The target is a VOC family protein from Tsukamurella.

Target sequence: MAPPRFRQLVIDAADARRSAEFYRALLGLEYLPGDEPRDGAEDPGFIVLLGTDGRRLLGFQTVPAFARSTWPSMDVPQQLHLDFAARDDAELAEHHRRVLELGGTLVEDRLDDPEDPLRVYADLDGHPFCIFVAEQ

Starting nanobody, numbered sequentially: EVQLVESGGGLVQAGGSLRLFCAASGFTLSNSRVAWLRQAPGKRREWVALIKPGGRTEYADSVKDRFTISRDNAKNTVSLQMNSLKPEDTAIYFCAREDEYYSVLWGQGTQVTVSS

Structure prediction before any mutation:
Amino acid sequence: MAPPRFRQLVIDAADARRSAEFYRALLGLEYLPGDEPRDGAEDPGFIVLLGTDGRRLLGFQTVPAFARSTWPSMDVPQQLHLDFAARDDAELAEHHRRVLELGGTLVEDRLDDPEDPLRVYADLDGHPFCIFVAEQ
Amino acid sequence: EVQLVESGGGLVQAGGSLRLFCAASGFTLSNSRVAWLRQAPGKRREWVALIKPGGRTEYADSVKDRFTISRDNAKNTVSLQMNSLKPEDTAIYFCAREDEYYSVLWGQGTQVTVSS
């Protein structure tokens, strides 16, 4: 019996287009053909970004009323989060600037942690994600 | 071995019609999500039309009511009927479809040129 195939991770968003654009611009990704931005036409409620290998990677599902994460408090805990790697400190600094330009927010700066240096951000819908230096 | 091939492009006068075909070899297009996109000189590739596994179709506003996407299972093709063509429809047209591993397959493109 063959196992199910991984298809994509789905992220809830108040507006799937807005969330997809945030990650597309941050990660340099492309839309699944047919999910590109639409001039005047109503966007679909589910939008997909491809990874750099041309396969499905992230899906964005419009959920008009969901509770934002309150991380690091556990009142509304994160359920999952994404990790992104920078190649060195210069890239990490560039990614920080880029996240803020795109409307993300810095939630916690742990670069001084000798055991696990990283930064935690929130995306446009409050989902936490981390960026840190990791070698290729 | 596994390919998508576009055909049916050519030169046509404004107001005319063309029918493009997207043919698959090495796999079937039945019940597939297939998109048509186009790229004009000096512009980014833009989405044109989409047919979903259930047969539902969607169109860019610029081509709505002029273009029709359809599927022919017997010929293993998806087609794009283009009516009332305008010079701004001039572009290379591509079809795209995911393979069984969710990787996007692209054709080589077919040139459509609409003269005024």

All structures and binding effects described here are computed predictions, not measurements.

Q: The first round combines A35W, L50Q, E98D and V104T. The binder's Ala35 rests on target Pro33, which binder Leu50 grazes. Glu98 pairs with target Arg56, and Val104 contacts target Pro33, Leu50 and Gly54. How does recognition change?

A: Predicted recognition worsens sharply, leaving no reliable pose. Tryptophan may crowd Pro33, but any of the four mutations could be responsible.

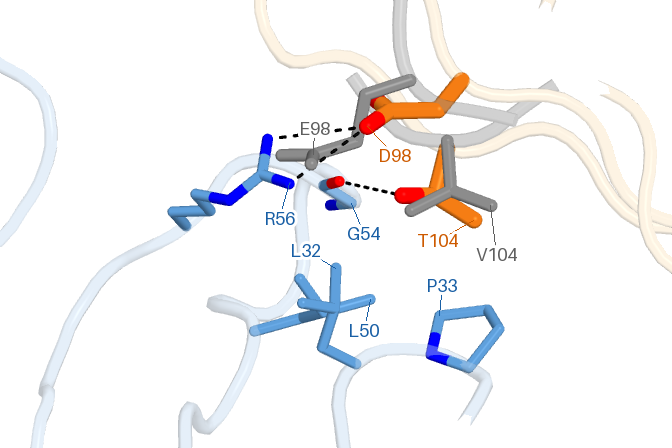
V104T and E98D, with old side chains gray, new ones orange, and target Leu32, Pro33, Leu50, Gly54 and Arg56 blue. These views use one predicted model apiece and draw its polar contacts as dashes; the discussion ignores those that don't recur across predictions.

Q: Binder Arg33 forms a salt bridge with target Asp35, while Tyr102 in CDR3 lies against target Phe6, Arg7 and Arg56. Does the R33N, Y102R variant lose affinity?

A: Yes, predicted affinity falls steeply, and no convincing complex forms. Placing arginine among the target's arginines may contribute.

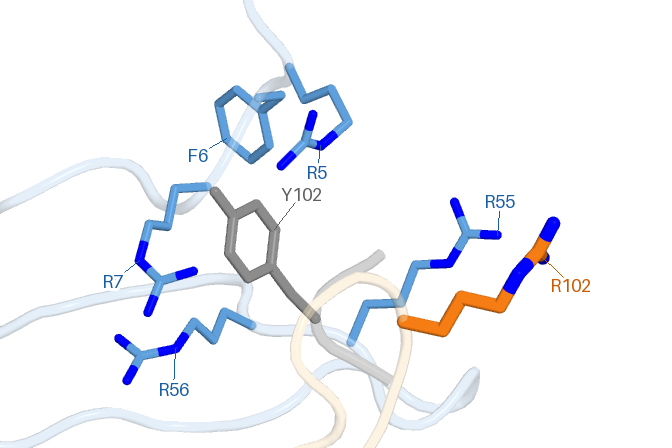
Y102R beside target Arg5, Phe6, Arg7 and Arg56.

Q: R33H and Y102R replace those same residues, joined by A96H, where alanine touches target Pro33, and Y101V, where tyrosine brushes target Arg55. Is binding increased, decreased or unchanged?

A: Greatly decreased, the prediction says. Without a dependable pose, crowding and charge repulsion are only guesses.

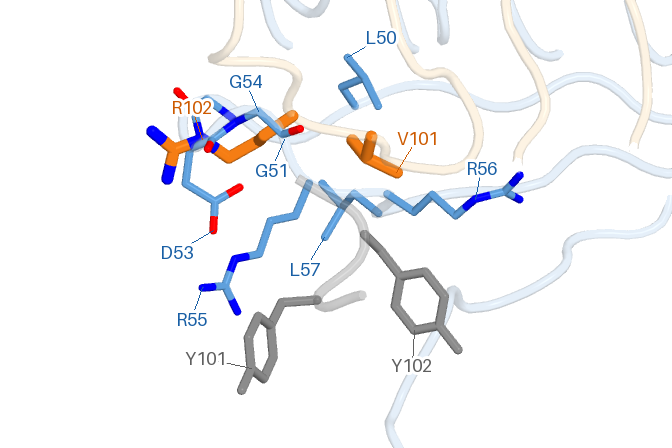
Y102R and Y101V overlaid on the earlier pose, with target Leu50 through Leu57.

Q: Binder Ala35 sits on target Pro33, binder Leu50 skims target Pro33 and Gly34, and Tyr101 and Ser103 just reach target Arg55. How do A35N, L50R, Y101Q and S103T alter recognition?

A: Predicted recognition improves, and this becomes the working design. Asn35 keeps the Pro33 contact, while Thr103 lies against Arg55 and hydrogen-bonds to it. That grip may outweigh Arg50's closeness to target Arg38 and Arg33's lost contacts with target Leu32, Pro33 and Asp35, though no mutation can be credited alone.

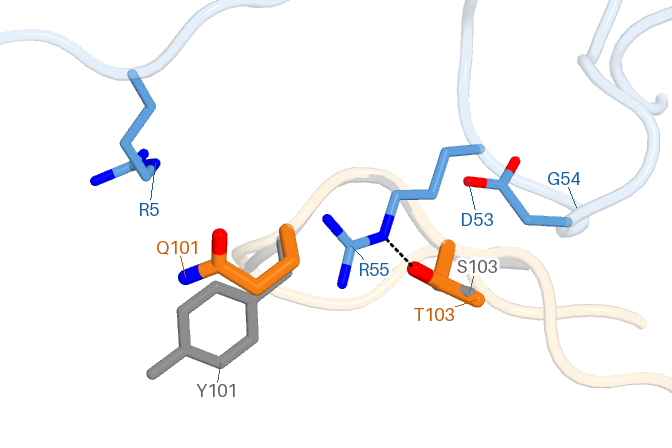
S103T and Y101Q with target Arg5, Asp53, Gly54 and Arg55.

Q: N35A and Q101Y restore the original residues beside target Pro33 and Arg55. T103V removes a hydroxyl next to Arg55, and K52G replaces a CDR2 lysine with no lasting contact. Does this variant lose affinity?

A: Yes, the computed loss is large, and the binder's placement becomes uncertain. Losing Thr103's hydrogen bond is one possible cause.

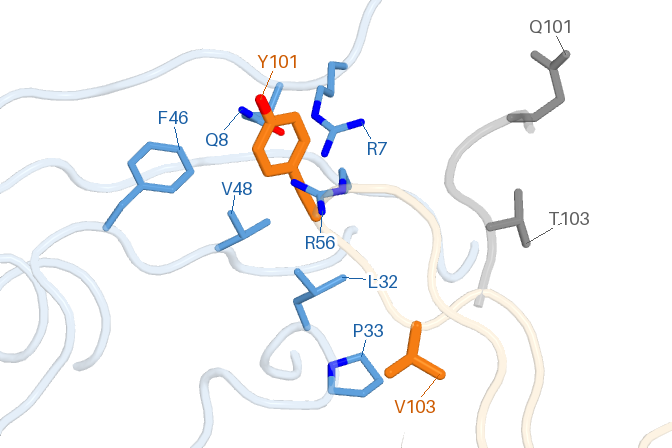
Q101Y and T103V overlaid on the earlier pose, with target Arg7, Leu32, Pro33 and Arg56.

Q: Binder Glu100 hydrogen-bonds through its backbone to target Arg5. Tyr102 contacts target Phe6, Arg7 and Arg56, hydrogen-bonding to both arginines. Do E100D and Y102D increase binding, decrease it or leave it unchanged?

A: Predicted binding is about unchanged, so neither is kept. Asp100 preserves the backbone bond, and Asp102 forms salt bridges with Arg5, Arg7 and Arg56. These may merely offset the lost Phe6 packing and backbone bond to Arg56.

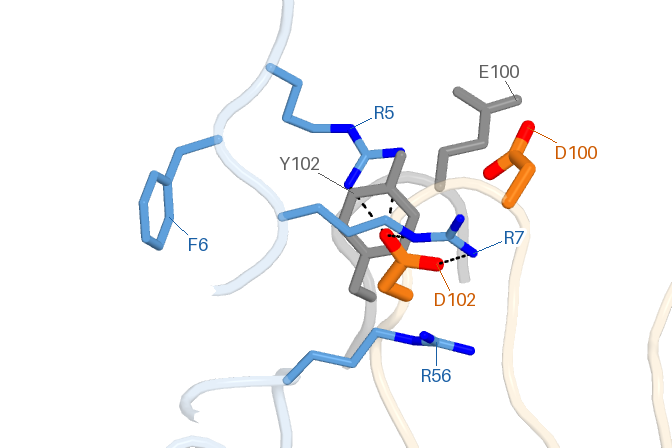
Y102D and E100D with target Arg5, Phe6, Arg7 and Arg56.

Q: How does Y102R alone, replacing the ring against target Phe6, Arg7 and Arg56, alter recognition?

A: Modelled recognition worsens. Arg102 only grazes target Arg55, and Glu100 loses its bond to target Arg5, although binder Arg45 gains a salt bridge with target Glu36. The positive patch probably repels the new arginine.

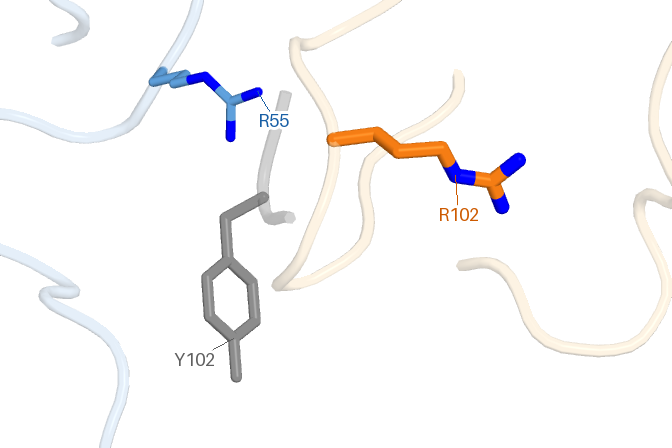
Y102R near target Arg55, with the old binder overlaid on the new pose.

Q: Binder Asn35 and Ala96 touch target Pro33, Tyr102 occupies the arginine patch, and Thr103 holds target Arg55. Does combining N35W, A96V, Y102W and T103M cost affinity?

A: Yes, expected affinity drops heavily, with no clear binding arrangement. All four side chains grow, so the interface may simply lack room.

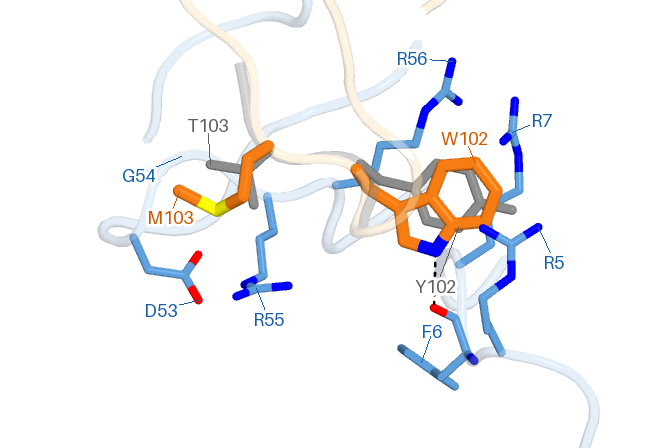
Y102W and T103M with target Arg5 through Arg7 and Asp53 through Arg56.

Q: Binder Arg33 sits near target Arg7 and Arg56, and binder Arg50 near target Arg38. Glu98 and Tyr102 both engage Arg56. How do R33E, R50S, E98F and Y102F affect recognition?

A: Predicted recognition is far worse, and no trustworthy pose emerges. Removing Glu98's salt bridge may cost more than easing the repulsions returns.

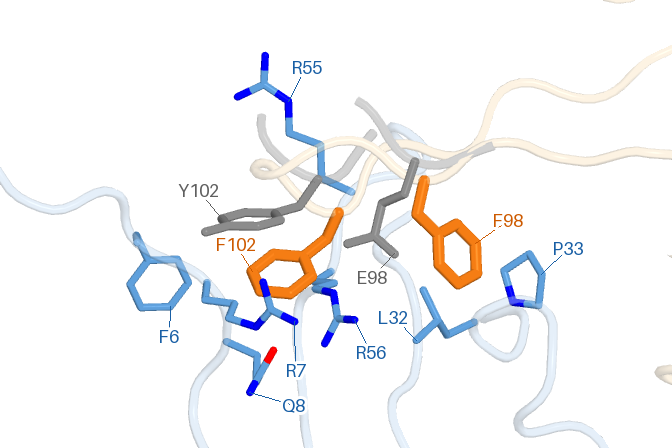
Y102F and E98F overlaid on the earlier pose, with target Phe6, Arg7, Leu32 and Arg56.

Q: Y102F by itself removes the hydroxyl from a tyrosine that hydrogen-bonds to target Arg7. Does this variant lose affinity?

A: No, it gains predicted affinity and becomes the working design. Phe102 lies against target Arg5, Phe6, Arg7 and Arg56, keeping the backbone bond to Arg56, while Glu98 regains contact with target Leu32. Aromatic rings can sit well against arginines, and the hydroxyl appears dispensable here.

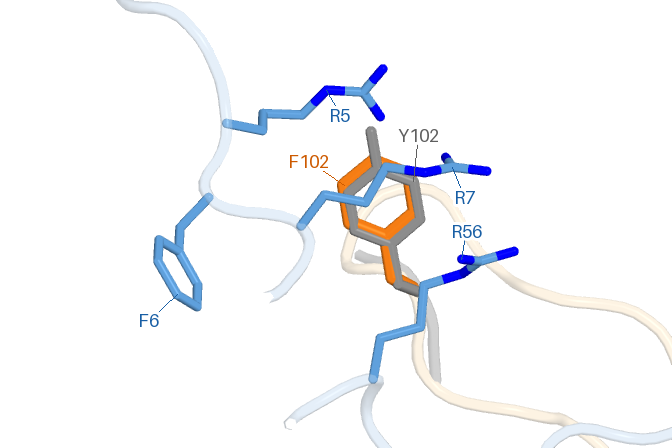
Y102F among target Arg5, Phe6, Arg7 and Arg56.

Q: K52L and G55D change binder CDR2 residues that make no persistent target contact. Is binding increased, decreased or unchanged?

A: Predicted binding is increased, and both mutations join the working design. Neither new residue steadily touches the target, so contacts don't explain the gain. A more negative binder might suit this arginine-rich site.

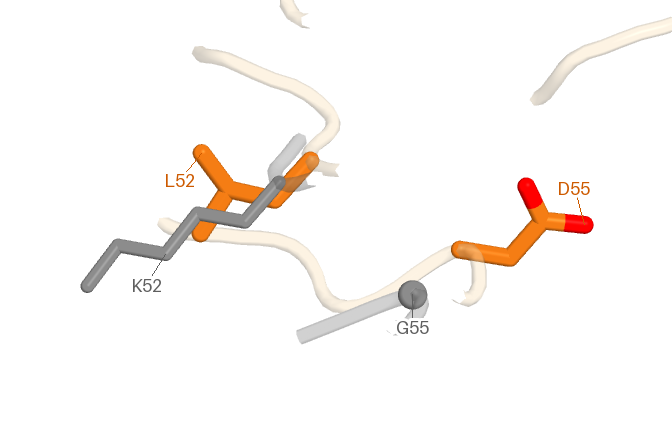
K52L and G55D, with no target residue close enough to draw.

Q: F102Y returns the hydroxyl to the ring lying against target Arg5, Phe6, Arg7 and Arg56. What happens to recognition?

A: It is predicted to worsen, so Phe102 stays. Tyrosine touches the same residues, leaving the preference largely unexplained, although binder Thr103 loses its packing against target Gly54.

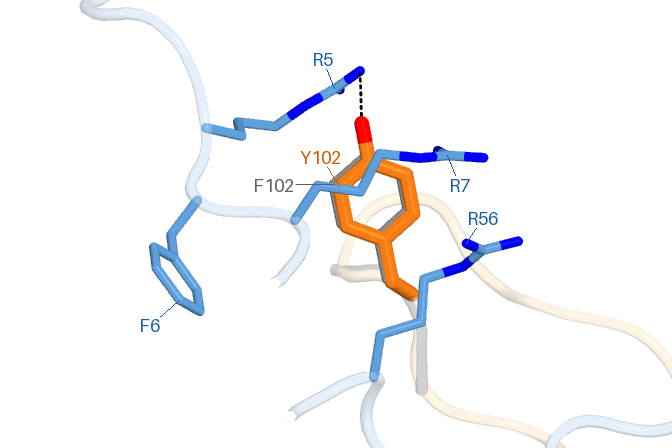
F102Y among target Arg5, Phe6, Arg7 and Arg56.

Q: Binder Glu98, in CDR3, leans on target Leu32 and forms a salt bridge with target Arg56. Does the E98R variant lose affinity?

A: Yes, the predicted loss is severe, and the binder has no settled position. Reversing the charge probably turns attraction to Arg56 into repulsion.

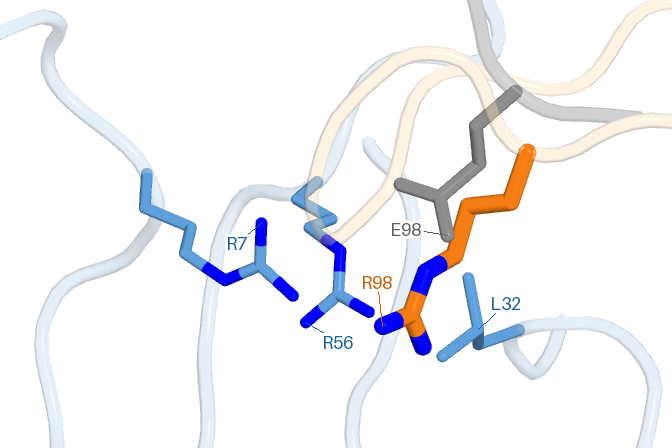
E98R overlaid on the earlier pose, with target Arg7, Leu32 and Arg56.

Q: This round pairs N35M, where asparagine touches target Pro33, with F102E, where the ring covers the arginine patch. Does binding rise, fall or hold?

A: Computed binding falls sharply, with no credible pose. Aspartate was tolerated at 102 earlier, so negative charge alone is an unlikely cause. Methionine's bulk or glutamate's extra length may be responsible.

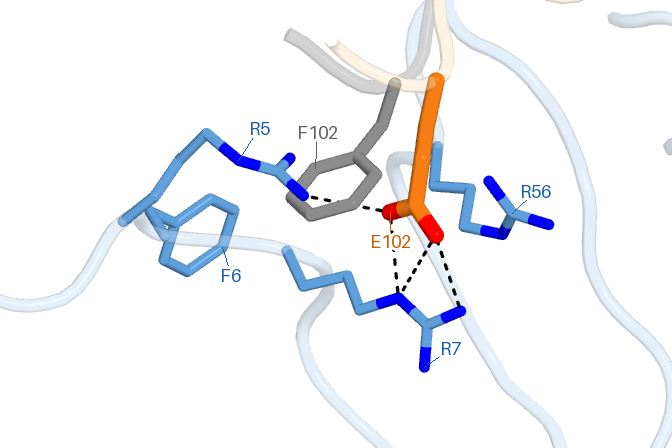
F102E with target Arg5, Phe6, Arg7 and Arg56.

Q: E98Y puts an aromatic ring where glutamate meets target Leu32 and Arg56. How does it alter recognition?

A: Predicted recognition worsens greatly, and the complex cannot be modelled reliably. Both a neutral and a positive replacement fare badly, suggesting that the salt bridge matters, though both are also bulkier.

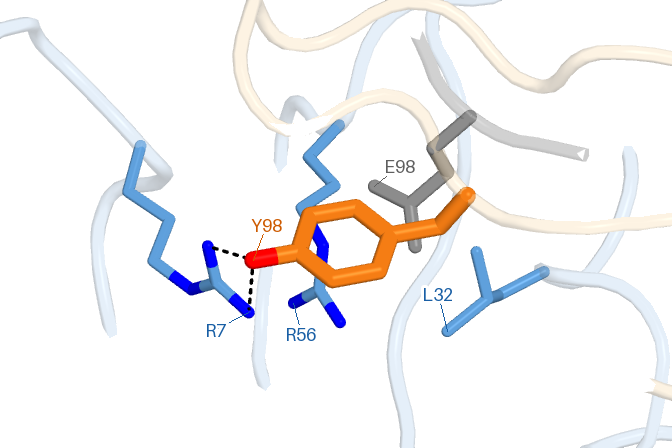
E98Y with target Arg7, Leu32 and Arg56.

The best design carries A35N, L50R, K52L, G55D, Y101Q, Y102F and S103T. It is predicted to bind far better than the starting nanobody, with a confidently modelled interface.

Final sequence: EVQLVESGGGLVQAGGSLRLFCAASGFTLSNSRVNWLRQAPGKRREWVARILPGDRTEYADSVKDRFTISRDNAKNTVSLQMNSLKPEDTAIYFCAREDEQFTVLWGQGTQVTVSS

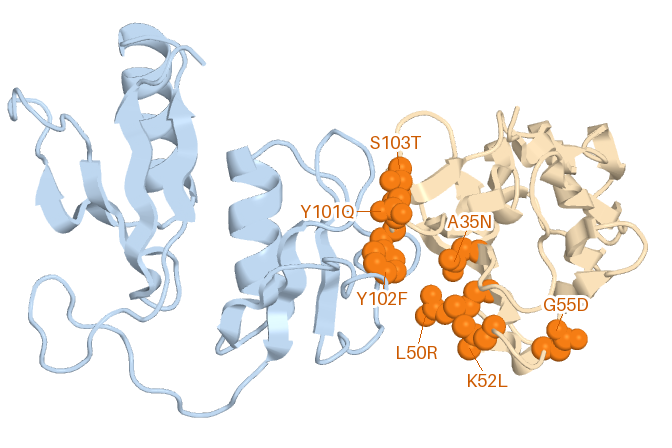
The final complex, with the target pale blue, the binder pale orange and the mutated side chains as orange spheres.

The predictions favor a binder whose CDR3 engages the target's arginines. That means glutamate at 98 to pair with target Arg56, and phenylalanine at 102 against target Arg5, Phe6, Arg7 and Arg56. Backbone hydrogen bonds from binder positions 100, 101, 102 and 104 hold the loop to the target. Threonine at 103 fits against target Gly54 and Arg55, though its benefit is never isolated.

Target Pro33 is the other anchor, surrounded by the binder's compact Asn35 and Ala96 and hydrophobic Leu37, Val104 and Trp106. Nearby, binder Trp47 rests on target Gly34 and Arg38. Leu52 and Asp55 in CDR2 are favored as a pair despite making no steady contact.

The predictions argue against arginine at 98 or 102 and against trading Glu98 for an aromatic residue. Bulkier side chains at 35 and 96 also look risky, although that evidence comes only from combined mutations.